Engineer: How does a nanobody grip a patch where leucines and aromatic rings lie beside charged side chains and an exposed loop backbone? The target is a DUF1902 domain-containing protein from a Chloroflexota bacterium.

Target sequence: MIEVTATPEASGWTCHVNVEDAGRTVSEHIVRATTQDLESLSPGARVEDLVRRSFEFLLERESPQSILRTFTLADISLYFPEYASVIGRK

Starting nanobody: QVQLQESGGGLVQAGESLRLSCAASGGTSSIRAMGWFRQAPGKEREFVASIYWKNGNTYAMDFVKGRFTISRDNSKNTLYLQMNSLKPEDTAVYYCAASTYLLVGPDEEGYAYWGQGTQVTVSS

Modelled complex:
């Protein structure tokens, strides 16, 4: 289960992500998302939904322990060029 | 722990090519990303390129676009940087770096392991 709590900032959000399995916290992350990230990746969606779906994308490919604790959504595209197209289908 | 050793630097003329190598040893199964940084005299160290070790996806800065190619050989735990069409402004100490995490950005803080560096000098 992936829980996302977004805190608004001047040009985006700081999102706290809690990854849980069977009621236990497996990992925690801080993800920064800009207004531009949201508009380009998932127009009209809530930022919490975008970040949750982004973590689903990452966890299909890597373990939660291998994901950096603090990063930006834009960093995902640097290393997974298919990310924007995959996220846009949903 | 992970240990990194660079090689392949040297003196070349502008327009020539070099290939840098970085041999990784120690706990290499924990490596998720590797990359190259460079530091010119009197400047801050800057990111050049990186590769995700598991899938081979790469990222490079625009200033080297089309000239440098990052690659890897998993069987030898070795990272490469092929540098073509070298310019005097490419003169720097080149460092190999490794991280146990995905999503490290161009900031060096995400890289826990570093080589000693290899000098590349490009004369005009």
């Amino acid at each position: 289960m992936i829980e996302v709590t977004a805190t608004p900032e001047a040009s985006g959000w700081t999102c706290h992500v809690n990854v849980e399995d069977a009621g236990r916290t497996v990992s925690e992350h801080i993800v920064r998302a800009t207004t531009q990230d949201l508009e380009s990746l998932s127009p009209g969606a809530r930022v919490e939904d975008l970040v949750r779906r982004s973590f689903e994308f990452l966890l299909e490919r890597e373990s939660p322990q291998s994901i950096l604790r603090t990063f930006t959504l834009a960093d995902i595209s640097l290393y997974f060029p298919e990310y924007a197209s995959v996220i846009g289908r949903k | 722990q992970v240990q990194l050793q660079e090689s392949g630097g040297g003196l070349v003329q502008a327009g020539e090519s070099l290939r840098l190598s970085c041999a990784a040893s120690g706990g290499t199964s924990s490596i998720r990303a590797m990359g190259w940084f460079r530091q010119a005299p009197g400047k801050e160290r800057e990111f050049v390129a990186s590769i995700y070790w598991k899938n081979g996806n790469t990222y490079a800065m625009d200033f080297v676009k089309g000239r440098f190619t990052i690659s890897r050989d998993n069987s030898k735990n070795t990272l490469y940087l092929q540098m073509n069409s070298l310019k005097p402004e490419d003169t720097a100490v080149y460092y190999c770096a490794a991280s146990t995490y995905l999503l490290v950005g161009p900031d060096e803080e995400g890289y826990a392991y570093w080589g000693q560096g290899t000098q590349v000098t490009v004369s005009s």

Analyst: Every structure and binding outcome here is computed, not measured. Numbering is sequential along each chain, with no antibody scheme. Initially, the binder's CDR3 lies along target S66 and L68, setting L103 against target L58, F71 and I76. In CDR2, Y52 meets target Y79 and F80, while K54 and CDR1's R32 form salt bridges with target E62.

Engineer: What do Y101→L and L102→I do in CDR3?

Analyst: This mutant is predicted to bind far more tightly and becomes the parent sequence. L101 keeps the tyrosine's contacts with target S66 and L68. I102 adds target I67 and Y79 to its packing on E62 and F80, and binder L103 also reaches Y79. The extra nonpolar contact may outweigh two lost hydrogen bonds, from binder 102 to target L68 and binder S50 to target Y79.

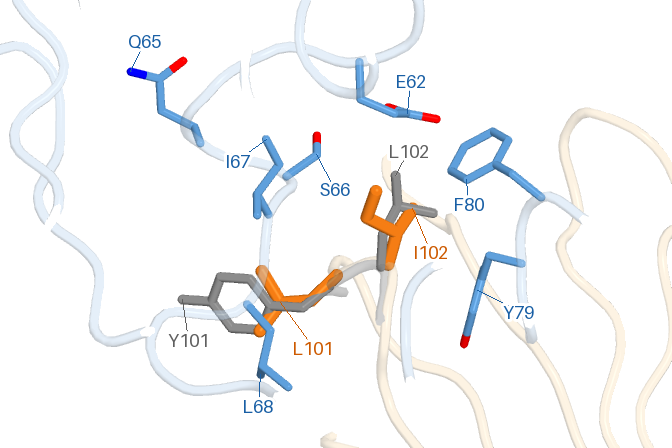
Y101→L and L102→I near target S66, I67, L68 and Y79, with old side chains gray, new ones orange and target residues blue. The close-ups each come from a single predicted structure, whose polar contacts are dashed; the text goes by what most predictions agree on, which may be fewer bonds.

Engineer: And L101→P with I102→L?

Analyst: Predicted binding is far worse, with no reliable placement on the target. Leucine at 102 docks in the starting design, so suspicion falls on proline, which may distort the backbone that pairs with the target loop.

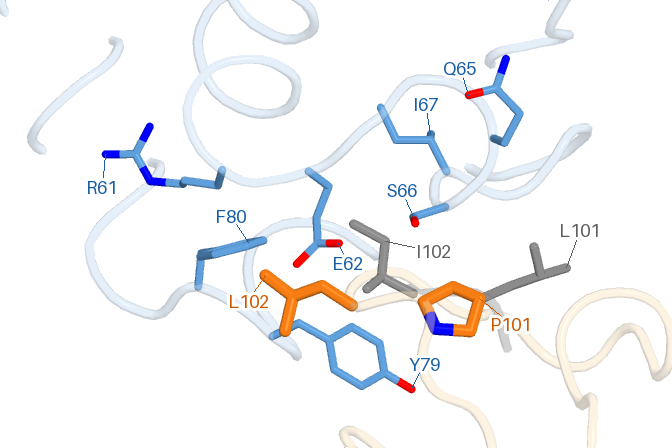
L101→P and I102→L near target E62, S66 and I67.

Engineer: What about A33→F in CDR1 and N55→F in CDR2?

Analyst: That mutant is predicted to bind more weakly. F33 touches target Y79 as alanine does, but binder Y52 loses that contact, perhaps through crowding. Position 55 goes from grazing the target to having no stable partner.

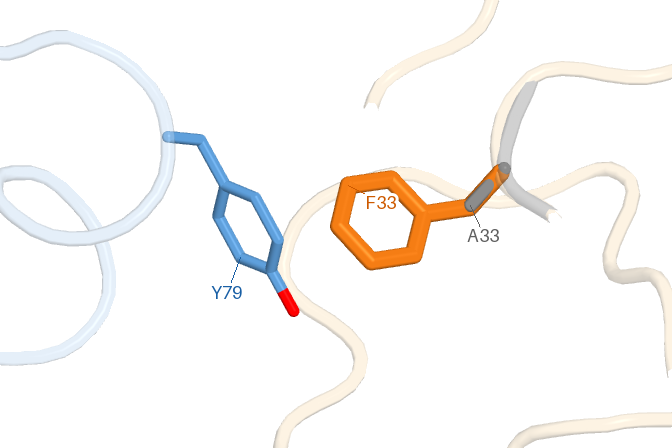
A33→F beside target Y79.

Engineer: A33→T with V104→L in CDR3?

Analyst: It is predicted to bind far better, and both substitutions carry forward. T33 still rests on target Y79 and adds a hydrogen bond to it. L104 keeps its backbone bond to that tyrosine, while its longer side chain reaches target L68. Either gain could matter.

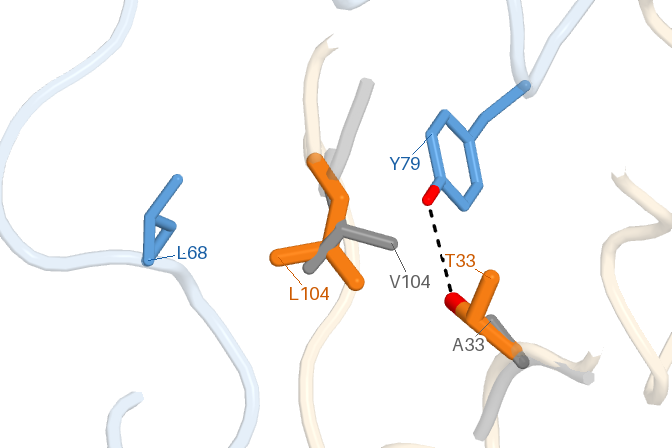
A33→T and V104→L with target L68 and Y79.

Engineer: How about T33→W, I102→E and L104→W?

Analyst: Far weaker binding is predicted, and no dependable complex emerges. Tryptophan removes the hydroxyl that bonds to target Y79, and glutamate brings a negative charge to a largely nonpolar spot beside target E62. Bulk and repulsion are both plausible causes.

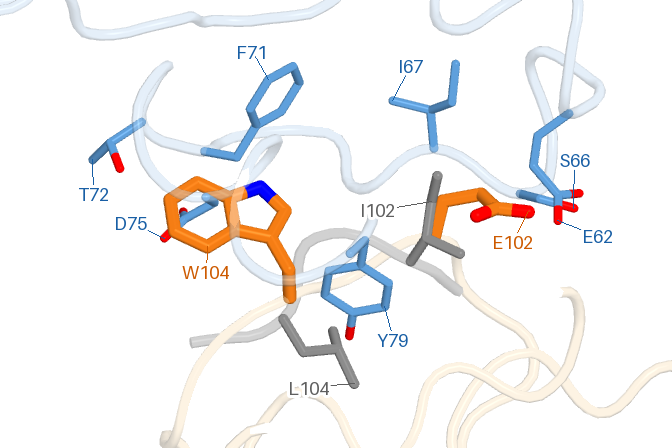
I102→E and L104→W laid onto the parent's pose, near target E62, I67 and Y79.

Engineer: T33→I, Y52→T and L103→F?

Analyst: This one is predicted to bind far worse, with its position unresolved. In the parent sequence, T33 bonds to target Y79, and Y52 bonds to target E62 while lying against Y79 and F80. Those bonds presumably go, and phenylalanine may overfill the space L103 occupies.

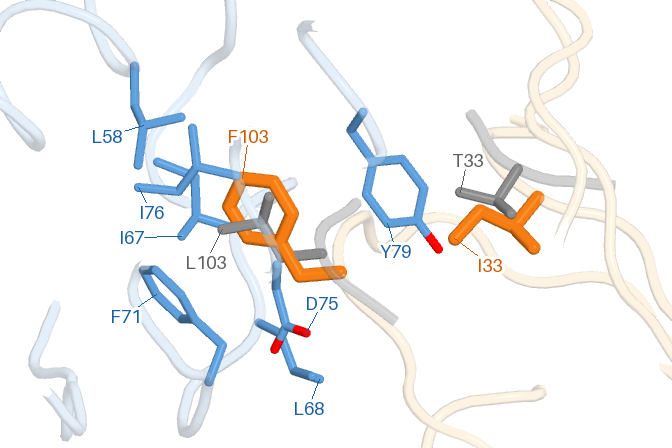
T33→I and L103→F near target L58, F71, I76 and Y79.

Engineer: What happens with R32→K, N57→S and Y59→I?

Analyst: The mutant is predicted to bind more tightly and is the new parent sequence. K32 keeps the salt bridge to target E62 and packs against it and S66. S57 trades asparagine's contacts with target L78 and P81 for packing on Y79 and a bond to its backbone. I59 covers target L78 as tyrosine does, while binder T33 loses its packing on Y79. Smaller side chains may fit more closely, but none can be credited alone.

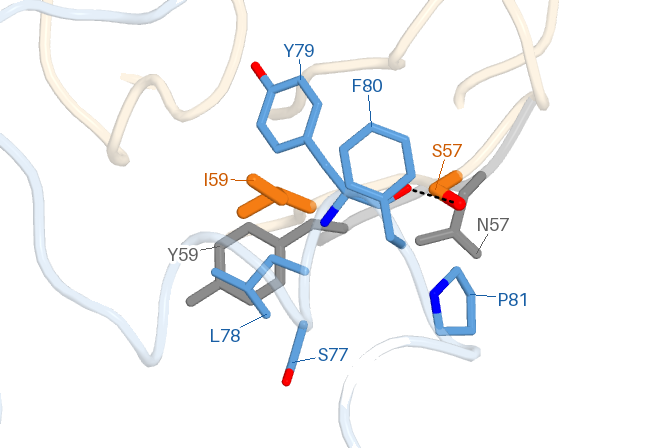
N57→S and Y59→I with target L78, Y79 and P81.

Engineer: Y52→F, T58→S and L101→I?

Analyst: Together they are predicted to make binding far worse. F52 retains the aromatic packing but lacks the hydroxyl for target E62. Binder S57 loses its backbone bond to target Y79, and L103 loses target L58. Position 58 hardly participates. New contacts, from I101 to target L68 and K54 to target E62, apparently cannot compensate.

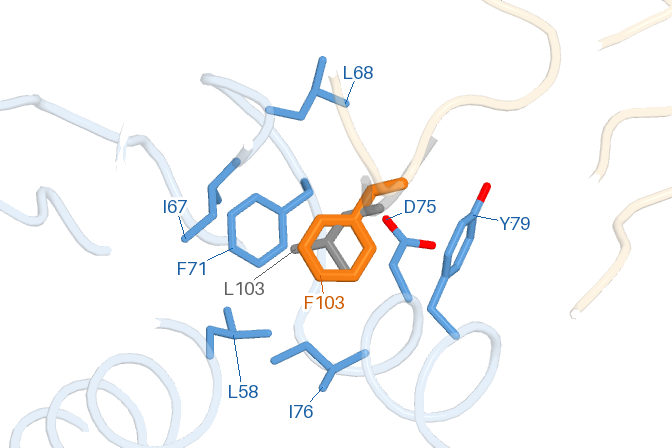
L103→F near target L58, F71 and I76.

Engineer: Take K54→D, S57→G and L103→F on that same parent sequence.

Analyst: That mutant is predicted to bind far more weakly, without a trustworthy pose. Aspartate cannot donate lysine's hydrogen bond to the backbone of target R61 and may repel E62. Glycine removes the side chain touching target Y79, and F103 may be too bulky.

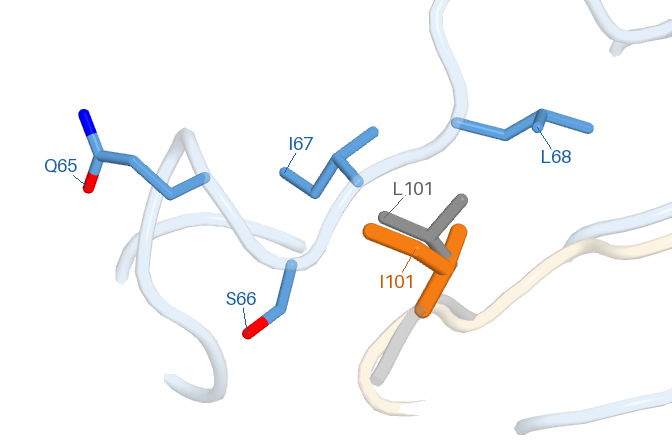
L101→I near target S66 and L68.

Engineer: What about I59→V and I102→V?

Analyst: The prediction is far weaker binding. V59 still meets target L78 and adds Y79, but V102 loses target Y79 and F80 despite keeping its backbone bonds. Among other shifts, binder T33 loses its bond to Y79. Valine may be too short at 102 to reach the rings.

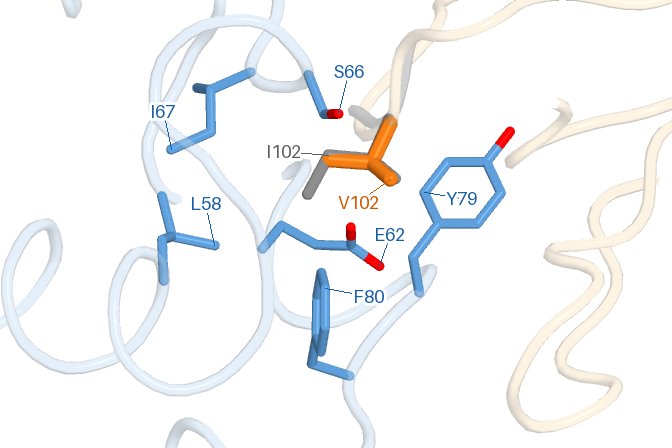
I102→V with target I67, Y79 and F80.

Engineer: L101→Q and L103→I?

Analyst: This mutant is predicted to bind far worse. I103 keeps all of leucine's partners, Q101 touches target S66 and L68, and binder K32 merely slips off S66. The contacts do not explain so large a drop.

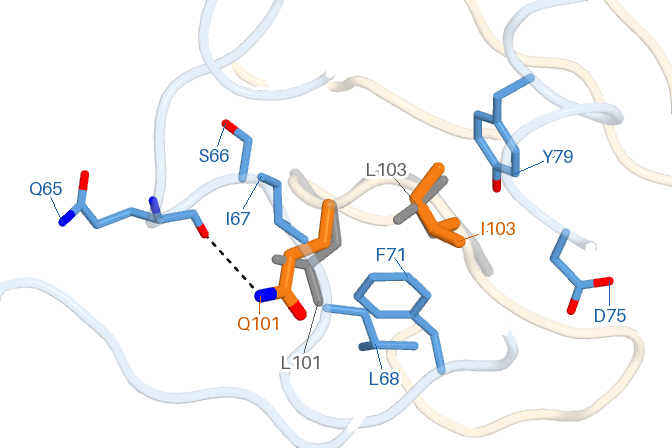
L101→Q and L103→I near target S66, L68 and F71.

Engineer: I59→L, T100→H and I102→L?

Analyst: Binding is predicted to be worse. L59 still covers target L78, position 100 only brushes target S66 either way, and L102 keeps isoleucine's contacts while adding packing on S66. No lost contact accounts for it.

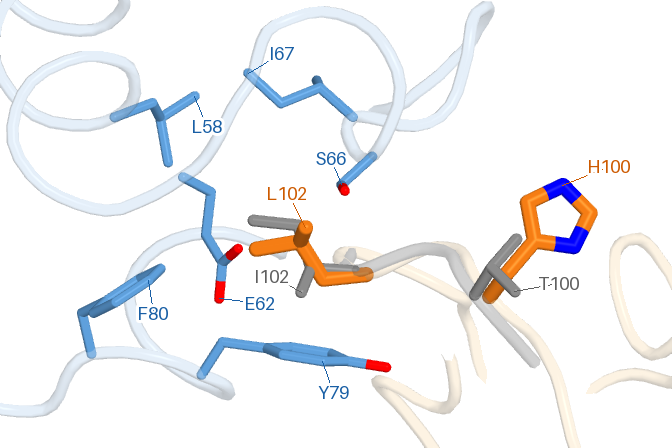
T100→H and I102→L near target E62, S66 and F80.

Engineer: How do Y52→F, L101→P and L103→V fare?

Analyst: The mutant is predicted to bind far more weakly and finds no settled position. Likely costs include the missing hydroxyl for target E62, a constrained CDR3 backbone, and shorter reach toward target L58 and F71.

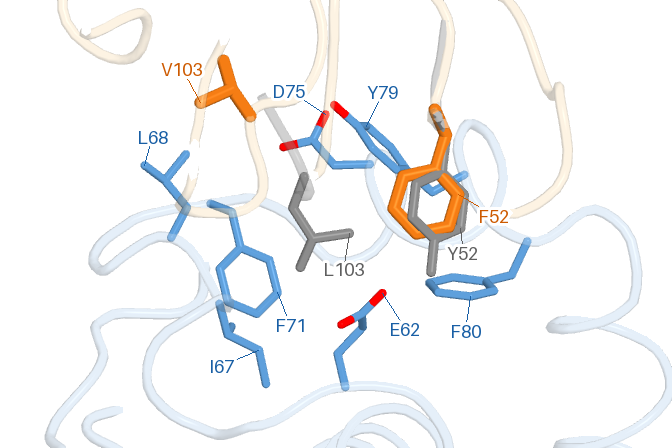
Y52→F and L103→V laid onto the parent's pose, near target E62, F71 and Y79.

Engineer: K32→L with Y52→V?

Analyst: Far worse binding is predicted. Target E62 loses both its salt bridge from 32 and its hydrogen bond from 52. V52 touches target Y79 but misses F80, and binder S57 lets go of Y79. Stripping a carboxylate of its polar partners is probably costly.

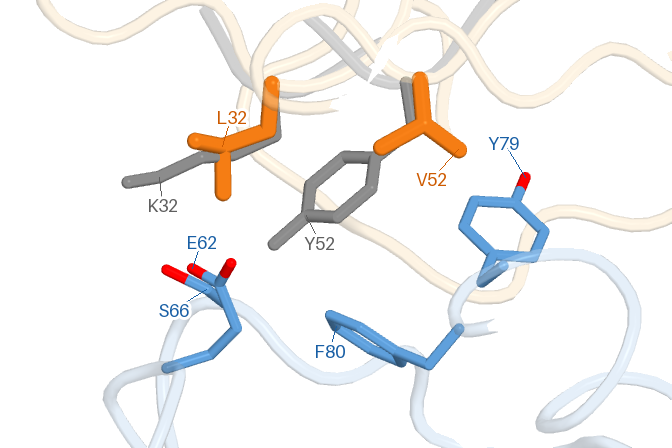
K32→L and Y52→V with target E62, Y79 and F80.

Engineer: Y52→N, L101→P and I102→R?

Analyst: It is predicted to bind far more weakly, with no credible docking. Besides introducing proline, it removes the ring lying on target Y79 and F80 and puts a long, charged side chain where isoleucine packs. Any of these could be responsible.

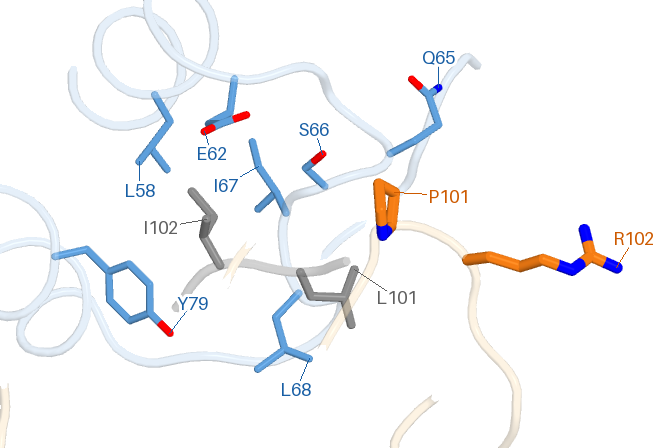
L101→P and I102→R laid onto the parent's pose, near target E62, S66 and I67.

Engineer: And Y52→L with I102→D?

Analyst: Predicted binding is far worse, and the complex is too uncertain to read. Leucine cannot hydrogen-bond to target E62, and aspartate would probably be partly buried near that same negative charge.

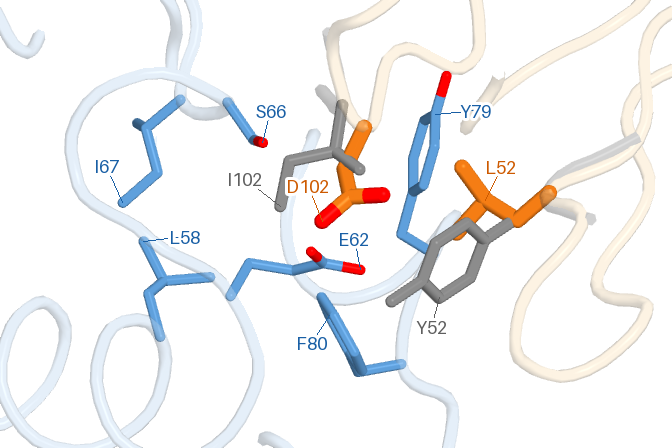
Y52→L and I102→D laid onto the parent's pose, near target E62, Y79 and F80.

Engineer: What about K54→R and S57→G?

Analyst: The mutant is predicted to bind far more weakly. R54 preserves the bond to target R61's backbone and adds packing, but G57 gives up serine's hold on target Y79. Binder T33 and I102 also lose contacts with Y79, although S50 gains one. Serine may help organize this region, but its effect is not isolated.

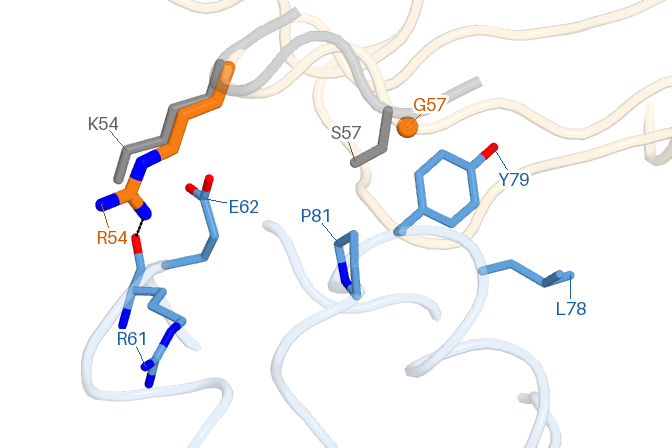
K54→R and S57→G with target R61, L78 and Y79.

Engineer: K32→H, I102→T and L103→Y?

Analyst: This combination is predicted to bind far worse, with no convincing pose. Mostly neutral histidine is a poor salt-bridge partner for target E62, while threonine and tyrosine bring hydroxyls into largely nonpolar surroundings, which may disrupt packing.

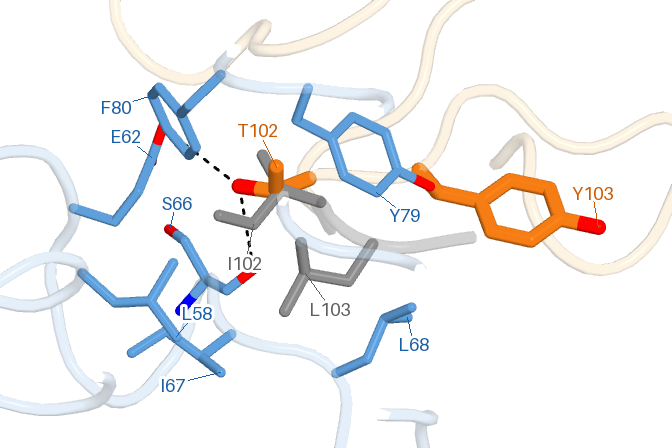
I102→T and L103→Y near target L58, I67 and Y79.

Engineer: Which design comes out best overall?

Analyst: The one carrying R32→K, A33→T, N57→S, Y59→I, Y101→L, L102→I and V104→L. It is predicted to bind far more tightly than the start, with a confidently modelled interface.

Final sequence: QVQLQESGGGLVQAGESLRLSCAASGGTSSIKTMGWFRQAPGKEREFVASIYWKNGSTIAMDFVKGRFTISRDNSKNTLYLQMNSLKPEDTAVYYCAASTLILLGPDEEGYAYWGQGTQVTVSS

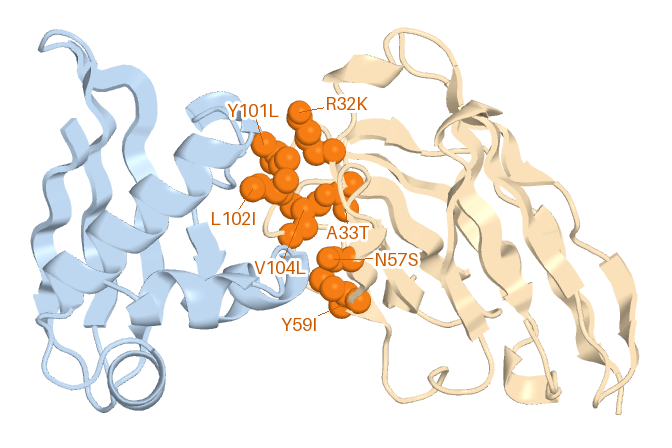
The final complex, with the target pale blue, the binder pale orange and side chains that differ from the start as orange spheres.

Engineer: So what does this target want from a binder?

Analyst: The predictions favor an aliphatic CDR3. I102 reaches target I67, Y79 and F80 while its backbone pairs with S66 and L68. L103 sits against target L58, F71 and I76, with leucines at binder 101 and 104 alongside. Target E62 suits a positive charge at binder 32 and tyrosine at 52, whose ring also meets the target's aromatics. Small hydroxyl side chains at binder 33 and 57 bond to target Y79, K54 reaches target R61's backbone, and I59 covers target L78.

They disfavor proline at binder 101, shorter or polar residues at 102, replacing L103 or Y52, large aromatics at 33, and glycine at 57. Because the substitutions come in groups, each single-position preference remains an inference.